User: My target is a bacterial cytidine deaminase, an enzyme that converts cytidine to uridine, and my binder is an antibody Fv.

Target sequence: MQQNEEIAMKLDQALVDAAIDLLEQRFPMAEGIAAALYTDDGQILTSVVFQPEWGGGGLCAETGAICEAVKLDKRITASVCVSRLSGDGPIMILTPCGICQERLFHWGESVEVATPTAQDARRWIAKTLGEVQPYYWAKAFKE

Starting design: VH: QVQLVQSGAEVKKPGASVKVSCKASGYIFTKHNIHWVRQAPGQGLEWMGYINPKLGKAKYNEKFKGKATMTSDTSASTAYMELSSLRSDDTAVYYCARLDKDLKSLDYWGQGTTVTVSS VL: DIVMTQSPSTLSASVGDRVTITCKASQSIYQFLAWYQQKPGKAPKLLISDASILQSGVPSRFSGSGSGTEFTLTISSLQPDDFATYFCQQYLPLPFTFGQGTKLEIK

The two are predicted to dock like this:
């Protein structure tokens, strides 16, 4: 019997802190976006936004960690995105954009994502992709 | 104790430039942005921008782009703001202030530098 | 830019009075609002962060409340030292913006 309980890695403060730490390291006191993702074996993968000066080649902060999970042949169970959106302001929780929700749905609607609370955008509530996409088209075809 | 000490009052003619200094002490200079706020005589407060002393990068209120240049010297723990092409409506008190890294409010202010532009 | 509107512009009051100053944001700023006190010839002094968090060394007669678009600063029992101009300021998006100020005068 495995001594560690095999549990789905749920979104927690440690994952949020990992994203915040990367944001502060890479974009100290400046505008930036960072993400942290759990794999199903408890690893934390992190990445930052790619925003080129011109063109449509921008990539969401989650993209690098998603690609790394695929490279490592691991499943994503939770994702958090944090941003300092307007220069030297507060660090806020961002719900993943539609593109990142589409990519994360690869691992199913039970993947947890951080959403900001209504009262304080620095605080988070975990939601499943199913909860943030109640009418997502793929639900009509999957079980 | 955190302290911001600004350079003294300046009297300038239209078209000149002025450079205001803001020397910081009592904290690690590179861990806080320094913001600049102006107050015209009898008027309210207006945010001008900030300098990030860790990265050496400034961010400006669009209204002051081309007017203000914000820099810092980490070795001297000093922030600077230069105003160019001065006009009479640039007459104001200019404050530097430190941004609290957690609560993101301006927790310590310099004493202000009066810049008077007259012909 | 987010417009911060304070009311009233001028408030006359006596020592011991309870006074309330209101600040309205043109769009939601959650709780990211600060209050400053400024006396003539002096720099502003931070009183309150995050709409309600009192700065160290600020008397407990000062309090703040509100979220979203409407905020209040309250002085529960006015003291002589409290006659000053008060500014609210939002710090969610750039540019940071201040209210136009409320001058609190002795009656």
């Amino acid at each position: 019997m495995q001594q560690n309980e095999e549990i789905a890695m749920k979104l927690d403060q440690a994952l949020v802190d990992a994203a915040i730490d990367l944001l502060e390291q890479r974009f100290p006191m400046a505008e930036g976006i960072a993400a942290a993702l759990y794999t199903d074996d408890g690893q934390i993968l992190t990445s930052v936004v790619f925003q080129p000066e011109w063109g449509g080649g921008g990539l969401c902060a989650e993209t690098g960690a998603i690609c790394e999970a695929v490279k490592l042949d691991k499943r994503i169970t939770a994702s958090v995105c944090v941003s300092r959106l307007s220069g030297d302001g507060p660090i806020m929780i961002l719900t993943p954009c539609g593109i990142c929700q589409e990519r994360l749905f690869h691992w199913g609607e039970s993947v947890e994502v951080a959403t900001p609370t209504a009262q304080d955008a620095r605080r988070w509530i975990a939601k499943t992709l199913g909860e943030v996409q109640p009418y997502y088209w793929a639900k009509a075809f999957k079980e | 104790q955190v302290q911001l000490v600004q350079s003294g009052a300046e009297v300038k003619k239209p078209g000149a430039s002025v450079k205001v200094s803001c020397k910081a002490s009592g904290y690690i200079f590179t861990k806080h942005n320094i913001h600049w706020v102006r107050q015209a005589p009898g008027q309210g407060l207006e945010w001008m921008g900030y300098i990030n002393p860790k990265l050496g990068k400034a961010k400006y209120n669009e209204k002051f782009k081309g007017k203000a240049t914000m820099t810092s010297d980490t070795s001297a723990s000093t922030a600077y703001m230069e105003l160019s092409s001065l006009r009479s409506d640039d007459t104001a008190v200019y404050y530097c202030a430190r941004l609290d890294k957690d609560l993101k409010s301006l927790d310590y202010w310099g004493q202000g530098t009066t810049v008077t532009v007259s012909s | 830019d987010i417009v911060m509107t304070q009311s009233p512009s001028t408030l006359s009051a006596s020592v011991g009075d309870r006074v309330t100053i209101t600040c309205k944001a043109s769009q939601s700023i959650y709780q990211f609002l600060a209050w400053y006190q400024q006396k003539p010839g002096k720099a502003p002094k931070l009183l309150i962060s995050d709409a309600s968090i009192l700065q160290s060394g600020v008397p407990s007669r000062f309090s703040g409340s509100g979220s979203g678009t409407e905020f209040t600063l309250t002085i529960s029992s006015l003291q002589p030292d409290d006659f000053a101009t008060y500014f609210c300021q939002q710090y969610l998006p750039l540019p940071f913006t201040f209210g136009q100020g409320t001058k609190l005068e002795i009656k």

Which site does the antibody cover?

Expert: Mostly loops. VH faces target P28, M29 and the region around D88, while VL faces target residues from L85 to M92 and from Q119 to R122. Numbering runs sequentially along each chain and follows no antibody scheme. All structures and outcomes here are computed rather than measured, with each effect judged by comparing how predicted interfaces score.

User: What does VH N52K do?

Expert: It gives a predicted gain and becomes the best design so far. In CDR-H2, the asparagine hydrogen bonds to the backbone of target P28 and M29. Lysine gives up those bonds but still rests against M29.

Its neighbours rearrange too. VH Y50 and L55 now lie against target M29, and VH H35 meets target D88, while VH N33 leaves M29 and Y50 loses its bond to the D88 backbone. The added packing may outweigh the lost hydrogen bonds.

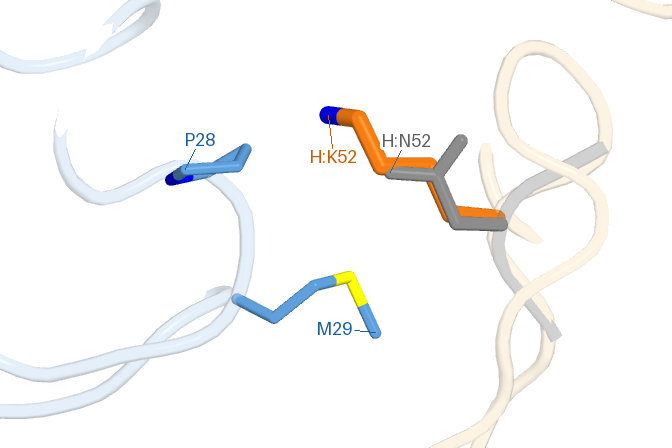
VH N52K near target P28 and M29, with the old binder laid onto the new pose, the old side chain gray, the new one orange and target residues blue. Only one of the repeated predictions is pictured each time, with dashes for its possible hydrogen bonds; the discussion ignores those that don't recur across predictions.

User: With that in place, how does VL Y30I/P93M fare?

Expert: It outperforms the best design so far by a wide margin in silico, and both changes carry forward. In CDR-L1, the tyrosine leans on target M92, whereas isoleucine only grazes M92 and A121. In CDR-L3, the proline hardly reaches target S86, whereas methionine settles against target L85. VH Y50 and VL L94 also gain contact with target G87, and the VH L103 backbone bonds to target R122.

A flexible, nonpolar methionine is a plausible partner for leucine, but the changes come together, so neither can take the credit alone.

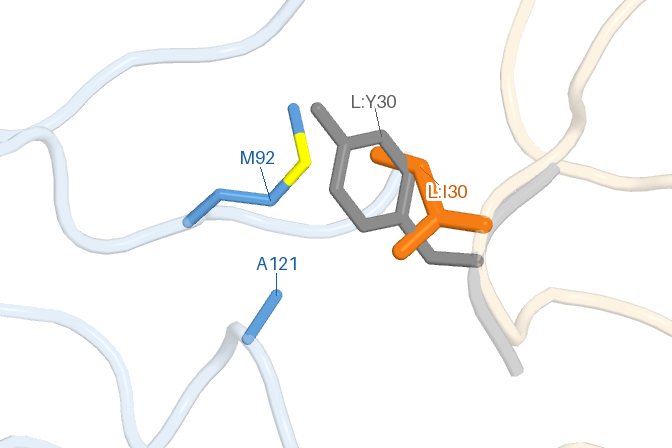
VL Y30I with target M92 and A121.

User: What about VH N33G?

Expert: The score is essentially unchanged, so the best design so far keeps its asparagine. This CDR-H1 residue touches and hydrogen bonds to target D88, which glycine scarcely reaches. Among other shifts, VH K52 picks up bonds to the backbone of target P28 and G87, which may compensate.

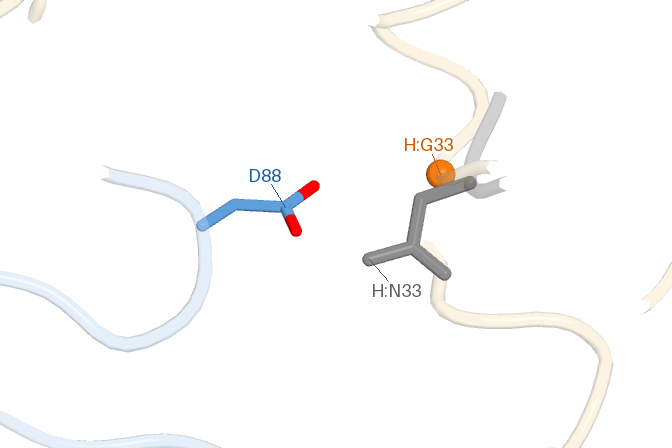
VH N33G with target D88.

User: And VH Y50L?

Expert: That design is expected to be a much weaker binder, so tyrosine stays. Its ring in CDR-H2 spans target M29, G87 and D88, while leucine keeps M29 and D88 but misses G87. VH L55 and K57 also come away from M29, and VL Q31 loses its hydrogen bond to target D120. A new salt bridge between VH K52 and target E24 does not make up the difference. The broad ring seems to help seat both target loops at once.

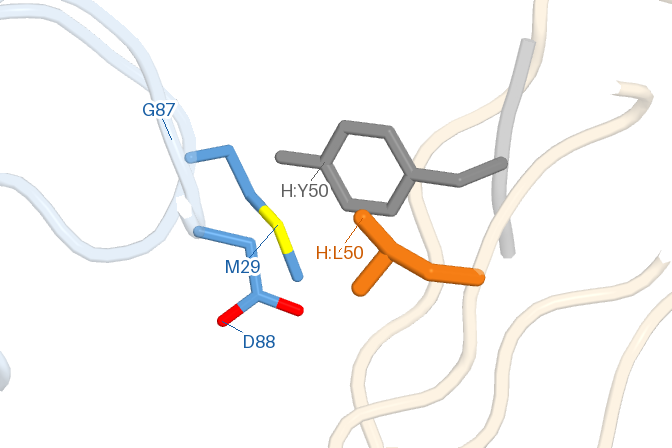
VH Y50L with target M29, G87 and D88.

User: What happens with VH A58W/VL Q31G?

Expert: The pair is inferior by the score and is dropped. At VH 58 in CDR-H2, alanine and tryptophan alike only brush target M29. In CDR-L1, VL Q31 hydrogen bonds to target D120 and the A121 backbone, whereas glycine makes no lasting contact. VH L55 also loses target M29, and VL F96 loses target D88. Removing the glutamine looks the likelier cause, although this design cannot separate the changes.

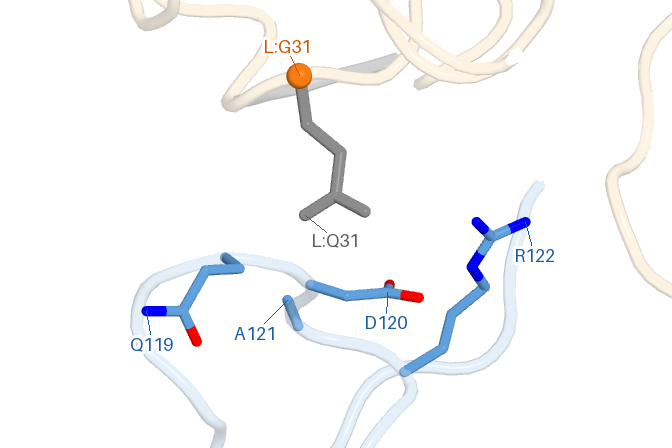
VL Q31G with target Q119, D120, A121 and R122.

User: How does VL Q31K do on its own?

Expert: It underperforms in silico, so glutamine remains. Lysine bonds to the backbone of target Q119 but gives up D120 and A121, and VH L55 again slips off target M29. Although D120 is acidic, no salt bridge appears. An amide, which can both donate and accept hydrogen bonds, apparently suits this loop better than a positive charge.

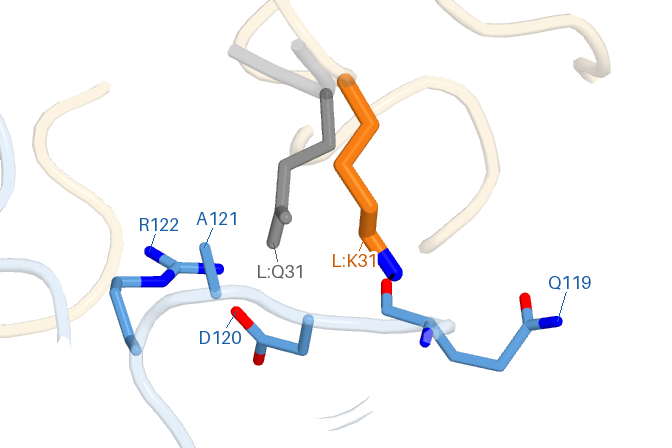
VL Q31K with target Q119, D120, A121 and R122.

User: Returning to CDR-H2, what does VH K52L give?

Expert: A predicted loss, and lysine is retained. Either side chain lies against target M29, but with leucine the nearby VH L55 no longer does. Since lysine also ranks above asparagine, its long, flexible chain may leave the surrounding residues better placed around M29.

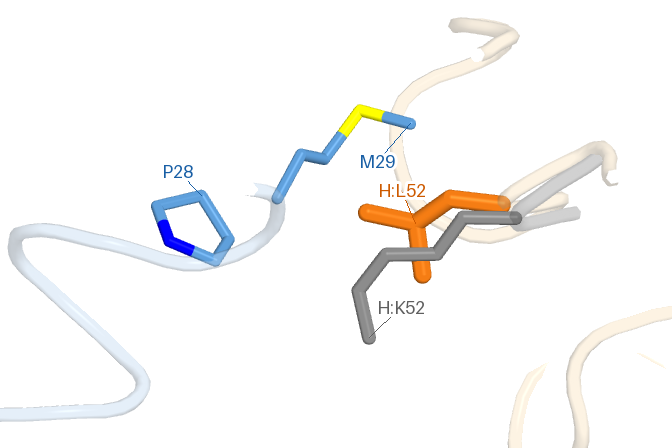
VH K52L with target P28 and M29.

User: What about VH D102N?

Expert: It comes out about level in silico and is not carried forward. This CDR-H3 position hydrogen bonds to target R122 through its backbone, as asparagine also does. The negative charge therefore seems to matter little.

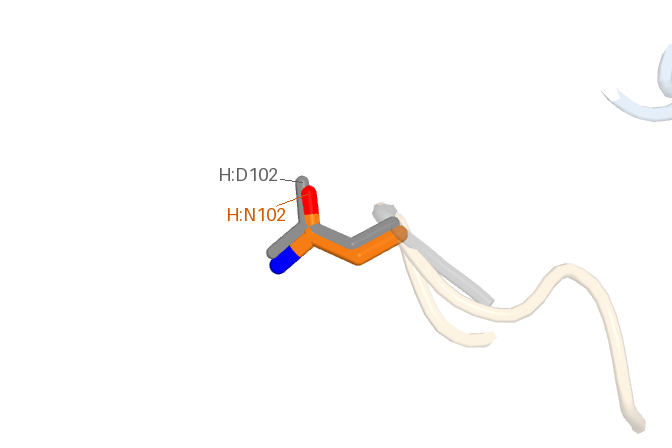
VH D102N, with no target residue close enough to be drawn.

User: And VH K57V?

Expert: By the model, this design is less likely to bind, so lysine stays. Valine still touches target M29 from CDR-H2, but VH K59 stops resting on M29, and the VH D102 backbone loses its bond to target R122. The short, branched side chain may disturb its neighbours, as its own contact does not explain the loss.

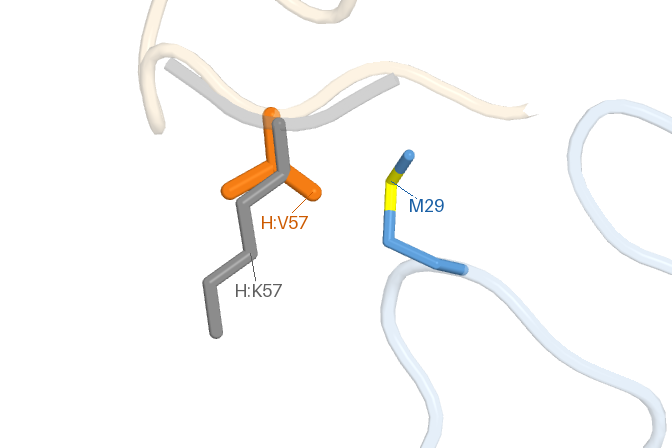
VH K57V with target M29.

User: How does VL L92M compare?

Expert: It is expected to be a weaker binder than the best design so far and is set aside. Leucine in CDR-L3 bridges target L85 and M92, while methionine keeps only L85. Both are nonpolar, so leucine's branched shape probably fits this patch better.

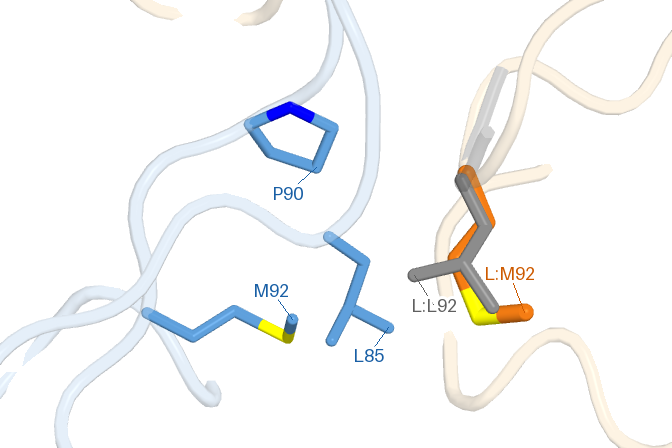
VL L92M with target L85, P90 and M92.

User: What comes of VH L103D/VL F32Q?

Expert: A large predicted loss, and neither change is kept. Beforehand, the VH L103 backbone in CDR-H3 bonds to target R122, and the VL F32 ring in CDR-L1 lies against target P90, M92 and R122. Afterwards, the model cannot place the antibody reliably, so the new contacts are unknown. Replacing nonpolar side chains with polar ones may undo the packing here, but either change or both could be responsible.

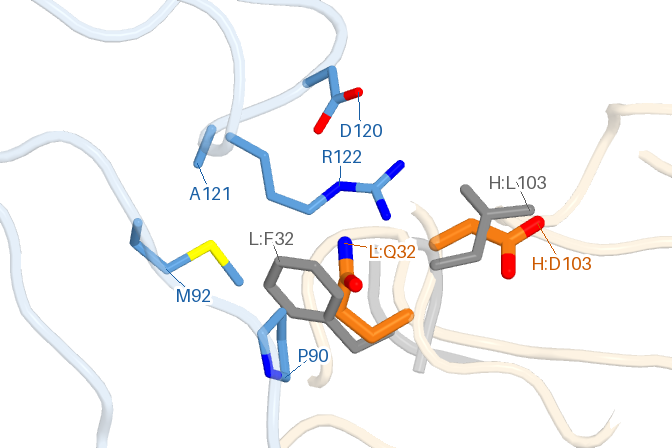
VH L103D/VL F32Q with target P90, M92, D120, A121 and R122.

User: What does VL Y91W do?

Expert: It is inferior by the score, so tyrosine remains. This CDR-L3 tyrosine only skims target G89, P90 and R122, and tryptophan likewise skims G89 and P90. Other residues gain contacts with target D88 and G89, but VH K57 loses target M29 and VH L103 loses its backbone bond to R122. The larger ring may shift the interface without adding a firm contact of its own.

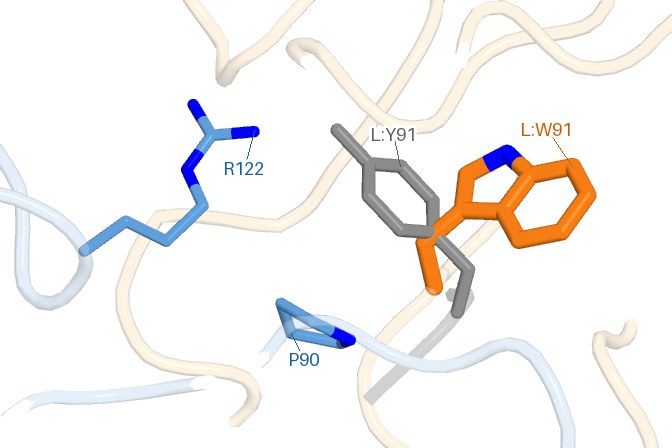
VL Y91W with target P90 and R122.

User: And VH K104N?

Expert: This design is more likely to bind, by the model, and becomes the best design so far. The CDR-H3 lysine rests on target G89 and P90 but sits near the like charge of target R84. Its starting salt bridge with target D88 is already absent at this stage. Asparagine lets go of G89, keeps P90 and hydrogen bonds to target R122, while VL Q31 gains a bond to the target Q119 backbone. Less repulsion and the new bonds plausibly account for the gain.

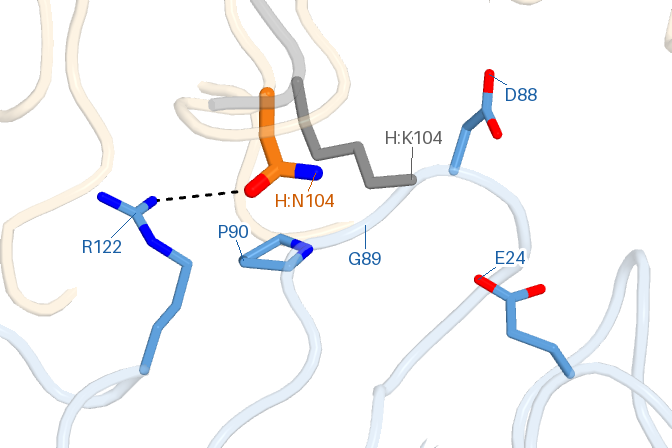
VH K104N with target E24, D88, G89, P90 and R122.

User: On that background, how does VL L92E fare?

Expert: It underperforms badly in silico, and leucine stays. Like methionine, glutamate keeps target L85 but loses target M92. It also brings a charge to a nonpolar patch, and the cost of stripping water from that charge may explain the larger loss.

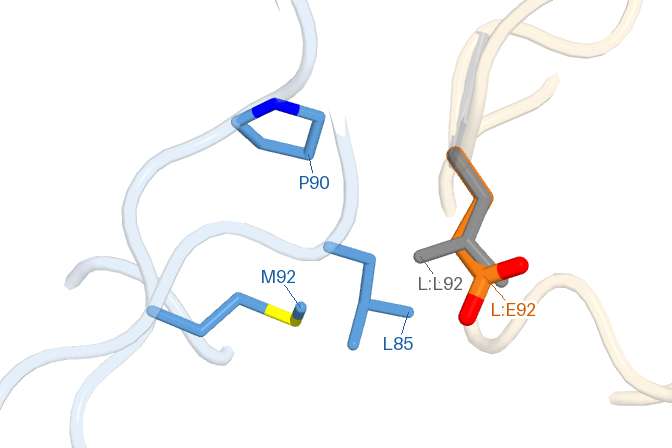
VL L92E with target L85, P90 and M92.

User: Which design is best overall?

Expert: The one carrying VH N52K/K104N and VL Y30I/P93M. It is far superior to the start by the score, and its interface is predicted with confidence.

Final design: VH: QVQLVQSGAEVKKPGASVKVSCKASGYIFTKHNIHWVRQAPGQGLEWMGYIKPKLGKAKYNEKFKGKATMTSDTSASTAYMELSSLRSDDTAVYYCARLDKDLNSLDYWGQGTTVTVSS VL: DIVMTQSPSTLSASVGDRVTITCKASQSIIQFLAWYQQKPGKAPKLLISDASILQSGVPSRFSGSGSGTEFTLTISSLQPDDFATYFCQQYLMLPFTFGQGTKLEIK

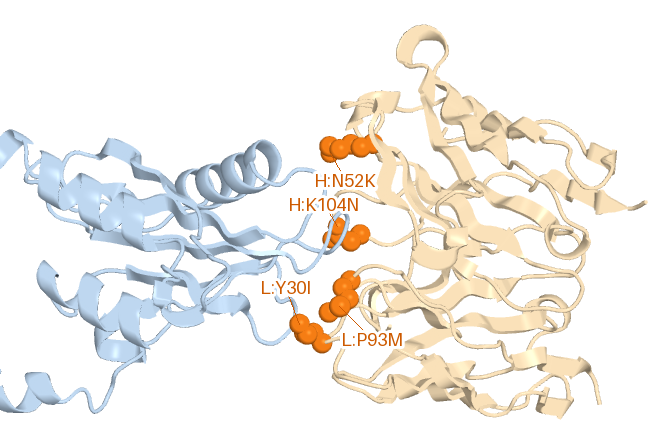
The whole final complex, with the target pale blue, the binder pale orange and side chains that differ from the start as orange spheres.

User: So what does this target want from a binder?

Expert: Around target M29, G87 and D88, the predictions favor an aromatic ring at VH Y50 and long side chains at VH K52 and K57, with VH L55 alongside. At target L85 and M92, they favor nonpolar packing from VL L92 and, as a pair of changes, VL I30 with M93. Along target Q119 to R122, they favor neutral amides at VL Q31 and VH N104. VL F32 packs against target R122 and VL D50 forms a salt bridge with it, though neither is tested alone. VH 33 tolerates glycine, and VH 102 tolerates asparagine.

The predictions argue against smaller aliphatic residues at VH 50, 52 and 57, lysine at VL 31 or VH 104, and tryptophan at VL 91. The choices most clearly to avoid are leucine at VH 50, making VH 103 and VL 32 polar together, and a negative charge at VL 92.